The target was a RICIN domain-containing protein from Actinomycetes, possibly a single domain of it.

Target sequence: MAAGVLVYSHASGGRCVDIVGDKGKDGSPLEIWDCNGHNWQKWDFRSDGTARSMGLCMDIAWASTENGAVIQLAKCNGGWAQKFKVNSSHDLVNTAIGKCVDVKDTGTANGTRLQLWTCNGQDNQKWSKR

Starting antibody Fv: VH: EVQLVESGGGLVQPGGSLRLSCAASGFTISDSFIHWVRQAPGKGLEWVASIFAENGITSYADSVKGRFTISADTSKNTAYLQMNSLRAEDTAVYYCARILSYHPHYWGQGTLVTVSS VL: DIQMTQSPSSLSASVGDRVTITCRASQSIGDILAWYQQKPGKAPKLLIYSASSLASGVPSRFSGSRSGTDFTLTISSLQPEDFATYYCQQGVDIRLTFGQGTKVEIK

Predicted starting complex, target first:
Amino acid sequence: MAAGVLVYSHASGGRCVDIVGDKGKDGSPLEIWDCNGHNWQKWDFRSDGTARSMGLCMDIAWASTENGAVIQLAKCNGGWAQKFKVNSSHDLVNTAIGKCVDVKDTGTANGTRLQLWTCNGQDNQKWSKR
Amino acid sequence: EVQLVESGGGLVQPGGSLRLSCAASGFTISDSFIHWVRQAPGKGLEWVASIFAENGITSYADSVKGRFTISADTSKNTAYLQMNSLRAEDTAVYYCARILSYHPHYWGQGTLVTVSS
Amino acid sequence: DIQMTQSPSSLSASVGDRVTITCRASQSIGDILAWYQQKPGKAPKLLIYSASSLASGVPSRFSGSRSGTDFTLTISSLQPEDFATYYCQQGVDIRLTFGQGTKVEIK
């Protein structure tokens, strides 16, 4: 049984951060999906600032700083684009640039992709660990 | 065309202060990291400080913490390095740079800071 | 901090020689490594970014490669204008670190 927590949205009926394709594959986009407790929904928030699932890291694609950047799973590289935490305001934030993991277009459906966006306090940017 | 132009270097006595400017053109600094990197005479390159200008998140090398302050004025598309309590070992050419993970990097021409009695 | 160990610190070579300079990162940095050329009195000039991507205007005799945490800059046939100091730089962390430099001198 793999260690880790589920990360669920405060919007969308509490759906979880999920890896598209349900595999530990470098470059897989992240999405929301009904919480199922499988390894591709379990995240280990490490003391080095990384959030890991299936041996890989939550990552801003191409180390982009721009709103709309893809949030994905990638090989861990120690970089700033892989530093994430859930803060006391329930933001899932990249700590290097202070931007939030955002459910795209305020979508609620299974399969809705995650993106980087300026923190705005809306429920589609609010997350809790379970 | 992306350009970075440093200014504000000069001769200053130990314990003194100096403010460097890094004027950017050809891109908007608000969503970029801007770095200051220095090079003492005859020595290698040493990172000094960085800012993510949109929200003012800063990082500093241990050798300058508490003495230097990096800042940005996005309305002027300009970053600054305020240098206080200057020491002889701060003597260097100071470069500002826009450095990206997967895209070309851009450096200014440098500005010389000399700290001498 | 991520340490970049660059070697050699200097080398002597003749025009036409193949030159190889290496950097080793103290941890995985992916491909987020740059190579610079610097001549006296000038700012560093970017040669390679993203481990192997040639910067605009840089001659094709320059190339970069990676094997794990080992990175290599190669000059396939050294030219008179290539006598300079070369630096590697990791940009994966905000706290940038540079190799100590390799001075390439005429033999």

The site lay mostly in loops, with hydrophobic Trp80 and Ile97 alongside polar Thr65, Asn77 and Lys99. Target residues carry no prefix here, while H: and L: mark the binder's heavy and light chains, each numbered sequentially.

At the start, H:Phe33, H:Phe52 and H:Ile57 gathered around Ile97, and H:Glu54 formed a salt bridge with Lys99. CDR-L3 met Trp80, and H:Tyr102 lay against Trp62 and Ala63. Every structure and change in binding below was computed, and none was measured.

## Design 1

H:p.Phe33Leu, H:p.Tyr102Ile and L:p.Gly30Glu together ranked far worse than the starting design, which remained the baseline. Previously, H:Phe33 had rested on Trp80 and Ile97, H:Tyr102 had met Trp62 and Ala63, and L:Gly30 had grazed Asn77. The variant lost two aromatic rings and gained a charge, but it could not be placed reliably on the target, so no single cause emerged.

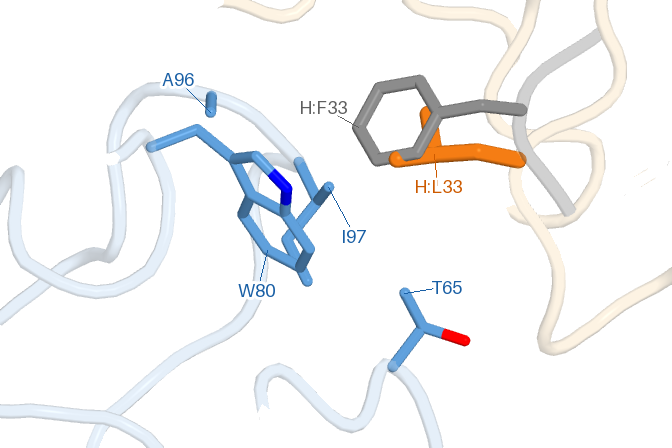
H:p.Phe33Leu with Thr65, Trp80, Ala96 and Ile97, showing the old side chain in gray, the new in orange and target residues in blue. Each close-up shows one of several predicted models, with close polar atoms joined by dashes; only those that persist from model to model count as bonds in the text.

## Design 2

H:p.Asp31Leu, in CDR-H1, was predicted to be tolerated and was not kept. Leucine removed a negative charge near Glu66 and preserved the backbone hydrogen bond to Thr65. Relieving that repulsion with a hydrophobic residue apparently brought no net gain.

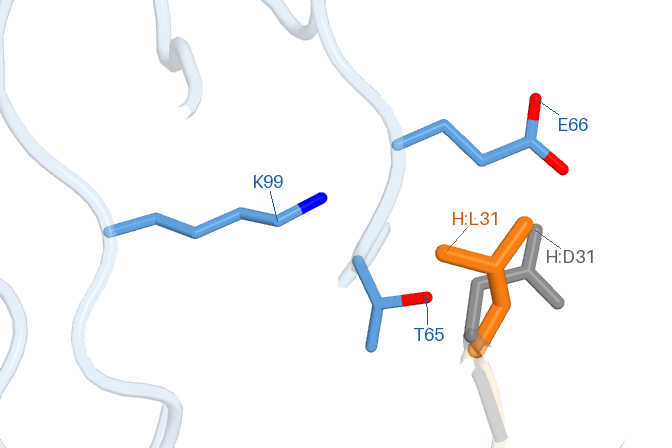
H:p.Asp31Leu with Thr65, Glu66 and Lys99.

## Design 3

The predicted effect of L:p.Gln27Leu, L:p.Val92Glu and L:p.Ile94Met was strongly negative, and the baseline stood. L:Gln27 had only brushed Asn77 and Gly78. L:Val92 had packed against Asn77 and Gly79 and formed a backbone hydrogen bond with Trp80, which L:Ile94 also touched. Burying a charge at L:92 may have been costly, but without a dependable model of the complex this remained conjecture.

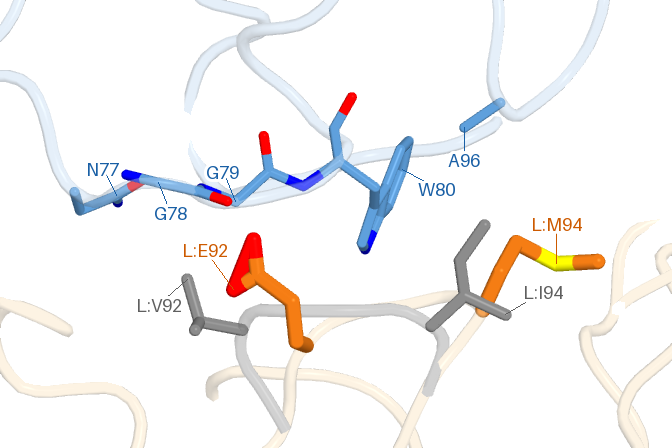
L:p.Val92Glu and L:p.Ile94Met overlaid on the baseline pose, with Asn77, Gly79 and Trp80.

## Design 4

Combining H:p.Asp31Ser, L:p.Val92Ala and L:p.Ile94Leu ranked better and set a new baseline. H:Ser31 kept the bond to Thr65 without placing a like charge near Glu66. L:Ala92 gave up packing against Asn77 and Gly79 but retained its backbone bond with Trp80. L:Leu94 stayed on Trp80 and also reached Ala96, as did H:Ile57. Broader hydrophobic coverage may have helped, although the contributions could not be separated here.

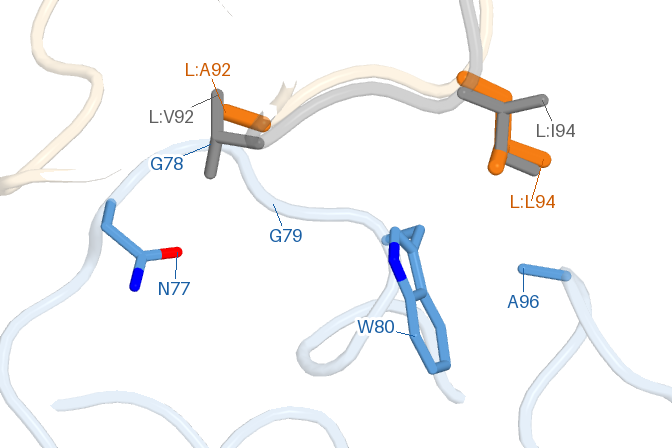
L:p.Val92Ala and L:p.Ile94Leu with Asn77, Gly79, Trp80 and Ala96.

## Design 5

L:p.Gly91Ser, in CDR-L3, ranked about level with the baseline and was dropped. Both residues merely skimmed Trp80. Elsewhere, H:Glu54 gained a hydrogen bond to Thr118 while H:Ile57 lost Ala96, changes that perhaps offset each other.

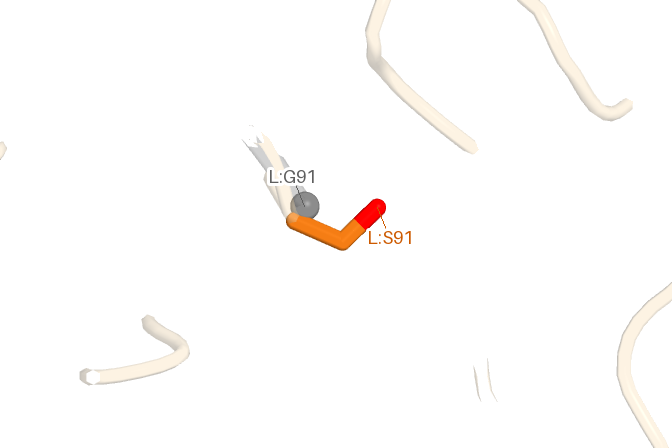
L:p.Gly91Ser, with no target residue near enough to draw.

## Design 6

H:p.Phe33Leu, H:p.Pro104Leu and L:p.Ile32Leu were jointly predicted to be advantageous, and all were carried forward. H:Leu33 held Trp80 and Ile97 while exchanging Ala96 for Thr65. L:Leu32 settled against Asn77, which isoleucine had scarcely reached. Neither residue at H:104 engaged the target consistently.

H:Phe52 and H:Glu54 now packed against Lys99, and H:Glu54 bonded to Thr118, while H:Ile57 lost Ala96 and H:Tyr102 lost Trp62. The interface seemed to have reseated. Since Design 1 also contained H:Leu33, its failure probably involved the other substitutions or the different background.

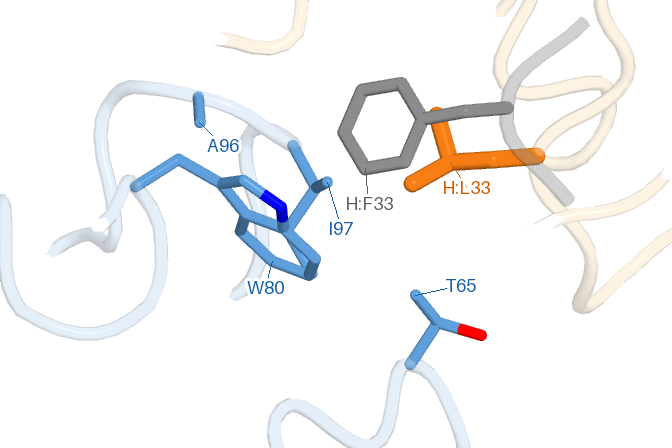
H:p.Phe33Leu with Thr65, Trp80, Ala96 and Ile97.

## Design 7

L:p.Leu32Asn ranked worse and was discarded. In CDR-L1, packing against Asn77 gave way to a hydrogen bond with that residue's backbone. An amide must shed water to make such a bond, and the exchange may not have repaid the lost packing.

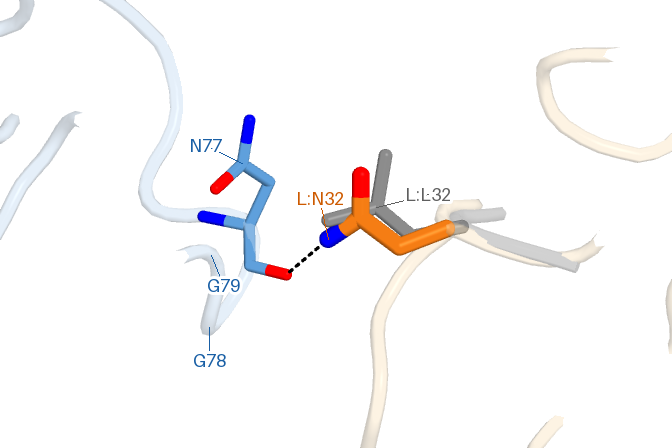
L:p.Leu32Asn with Asn77, Gly78 and Gly79.

## Design 8

For H:p.Ser32Thr, H:p.Phe52Met and L:p.Leu94Arg, the predicted effect was negative, leaving the baseline unchanged. Contact between H:32 and Thr65 stayed marginal. H:Met52 retained Thr65 and Ile97 but lost Lys99. L:Arg94 replaced packing on Trp80 and Ala96 with a hydrogen bond to the Ala96 backbone, and H:Ile57 came off Ile97. Thinner nonpolar coverage was a plausible cause, though no substitution was isolated.

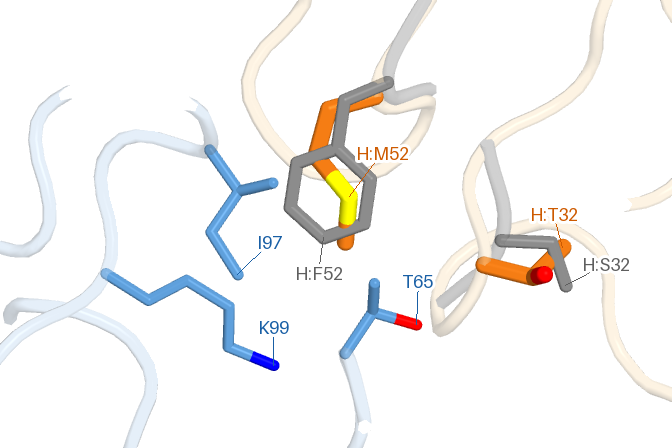
H:p.Phe52Met and H:p.Ser32Thr with Thr65, Ile97 and Lys99.

## Design 9

H:p.Ile57Lys, in CDR-H2, had a neutral predicted effect and was not adopted. Lysine maintained the Ile97 contact and added Ala96. Its long aliphatic stem presumably stood in for isoleucine.

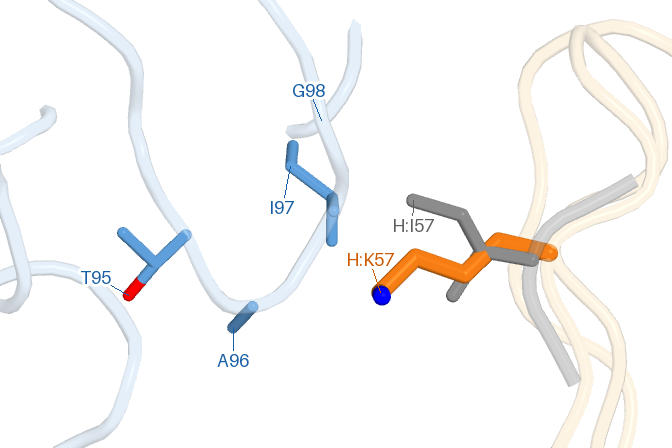
H:p.Ile57Lys with Thr95, Ala96, Ile97 and Gly98.

## Design 10

The reversion L:p.Leu94Ile was predicted to be tolerated, and the baseline kept leucine. Isoleucine held Trp80 but lost Ala96. This suggested that the Ala96 contact was dispensable, at least in this background.

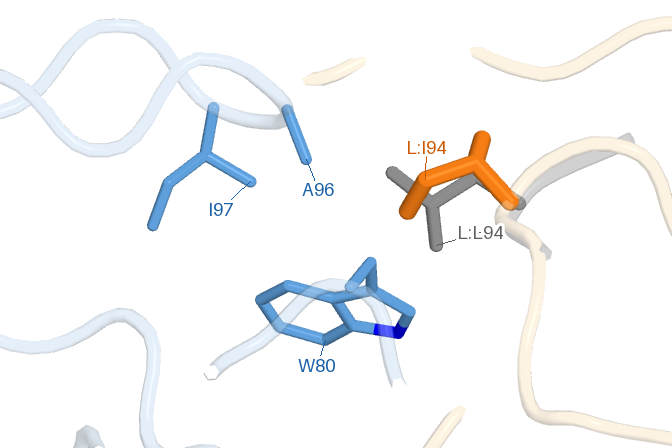
L:p.Leu94Ile with Trp80, Ala96 and Ile97.

## Design 11

Together, H:p.Leu33Phe, H:p.Phe52Tyr and L:p.Gly30Ala were predicted to be severely damaging, and none was kept. H:Phe33 touched Thr65 and Ile97 but lacked leucine's contact with Trp80. H:Tyr52 preserved the ring's packing and added a hydrogen bond to the Thr65 backbone. L:Ala30 made fuller contact with Asn77, while H:Glu54 stopped packing against Lys99.

All three residues were larger, so crowding was possible. However, phenylalanine at H:33 had reached Trp80 in earlier designs, and the contacts did not fully explain so large a drop.

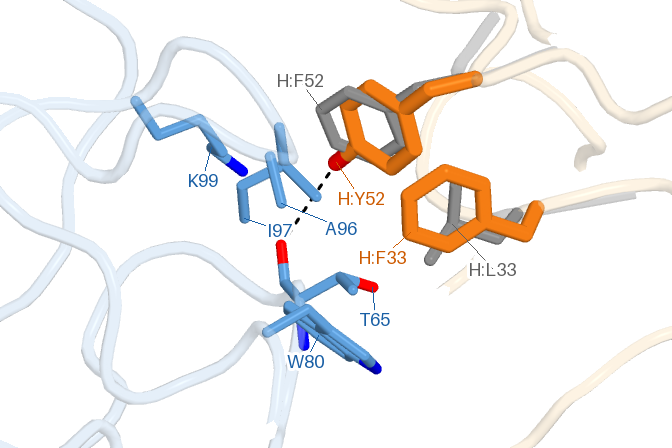
H:p.Phe52Tyr and H:p.Leu33Phe with Thr65, Trp80, Ile97 and Lys99.

## Design 12

With H:p.Ser101Gly, in CDR-H3, the ranking was essentially unchanged, and serine stayed. Glycine lost the hydrogen bond to the Trp62 backbone and only grazed Trp62, Ala63 and Trp80. That bond appeared to contribute little overall.

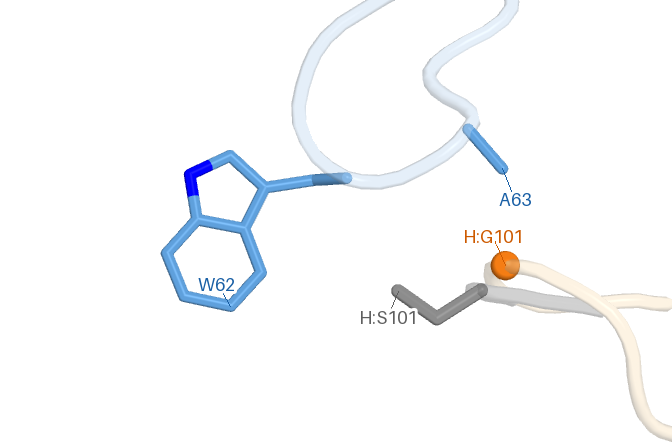
H:p.Ser101Gly with Trp62 and Ala63.

## Design 13

H:p.Ile99Leu ranked better and became the baseline. Isoleucine at this CDR-H3 position had made no lasting contact, whereas leucine packed against Trp80. Moving the branch one carbon farther from the backbone probably let the side chain meet the indole ring.

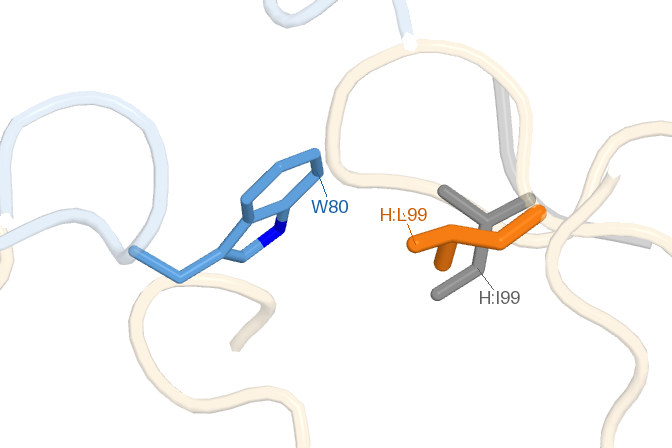
H:p.Ile99Leu with Trp80.

## Design 14

The predicted effect of H:p.Ser30Arg was neutral, and it was not retained. Neither residue at this CDR-H1 position held a persistent contact, so the added charge apparently found no partner on the target.

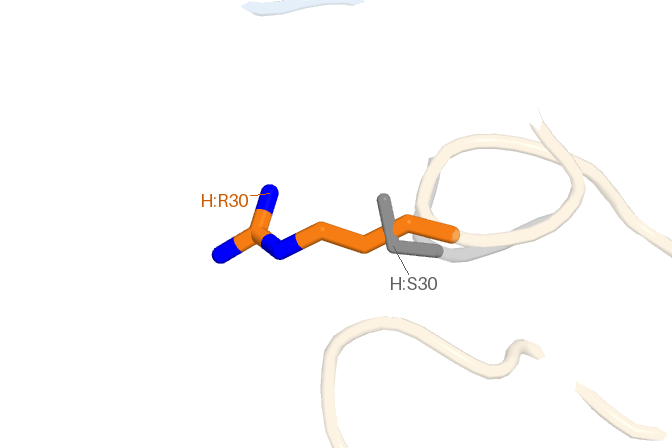
H:p.Ser30Arg, with no target residue near enough to draw.

## The resulting binder

Design 13 was the best overall, ranking far better than the start with a confidently modelled interface. It carried H:p.Asp31Ser, H:p.Phe33Leu, H:p.Ile99Leu, H:p.Pro104Leu, L:p.Ile32Leu, L:p.Val92Ala and L:p.Ile94Leu.

Final sequence: VH: EVQLVESGGGLVQPGGSLRLSCAASGFTISSSLIHWVRQAPGKGLEWVASIFAENGITSYADSVKGRFTISADTSKNTAYLQMNSLRAEDTAVYYCARLLSYHLHYWGQGTLVTVSS VL: DIQMTQSPSSLSASVGDRVTITCRASQSIGDLLAWYQQKPGKAPKLLIYSASSLASGVPSRFSGSRSGTDFTLTISSLQPEDFATYYCQQGADLRLTFGQGTKVEIK

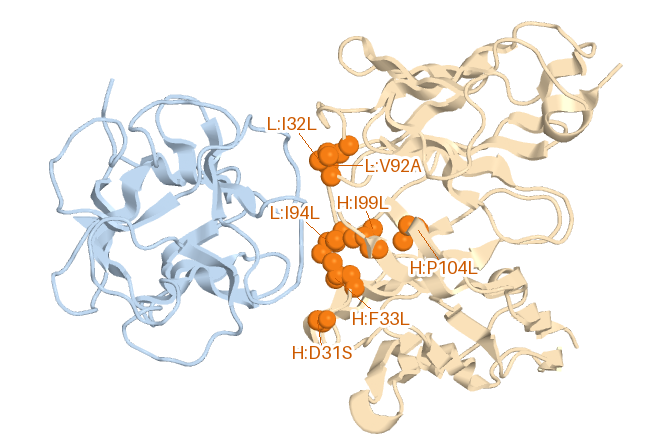
The whole final complex, with the target in pale blue, the binder in pale orange and side chains differing from the start as orange spheres.

The predictions favored well-fitted hydrophobic cover over Trp80 and Ile97: leucine at H:33 and H:99, leucine or isoleucine at L:94, and isoleucine or lysine at H:57. Leucine outranked asparagine at L:32, against Asn77. The best model also kept aromatic H:Phe52 on Thr65, Ile97 and Lys99, and H:Tyr102 on Ala63 and the Trp80 loop.

Around this core, small H:Ser31 hydrogen-bonded to Thr65 and Glu66, and L:Ala92 to the Trp80 backbone. H:Glu54 paired with Lys99 and H:Asn55 bonded to the Ile97 backbone, although neither was varied.

The predictions argued against trading packing for hydrogen bonds. They also disfavored combinations that put charge at L:92 or L:94, or replaced H:Phe52 or H:Tyr102, though those substitutions were never tested alone.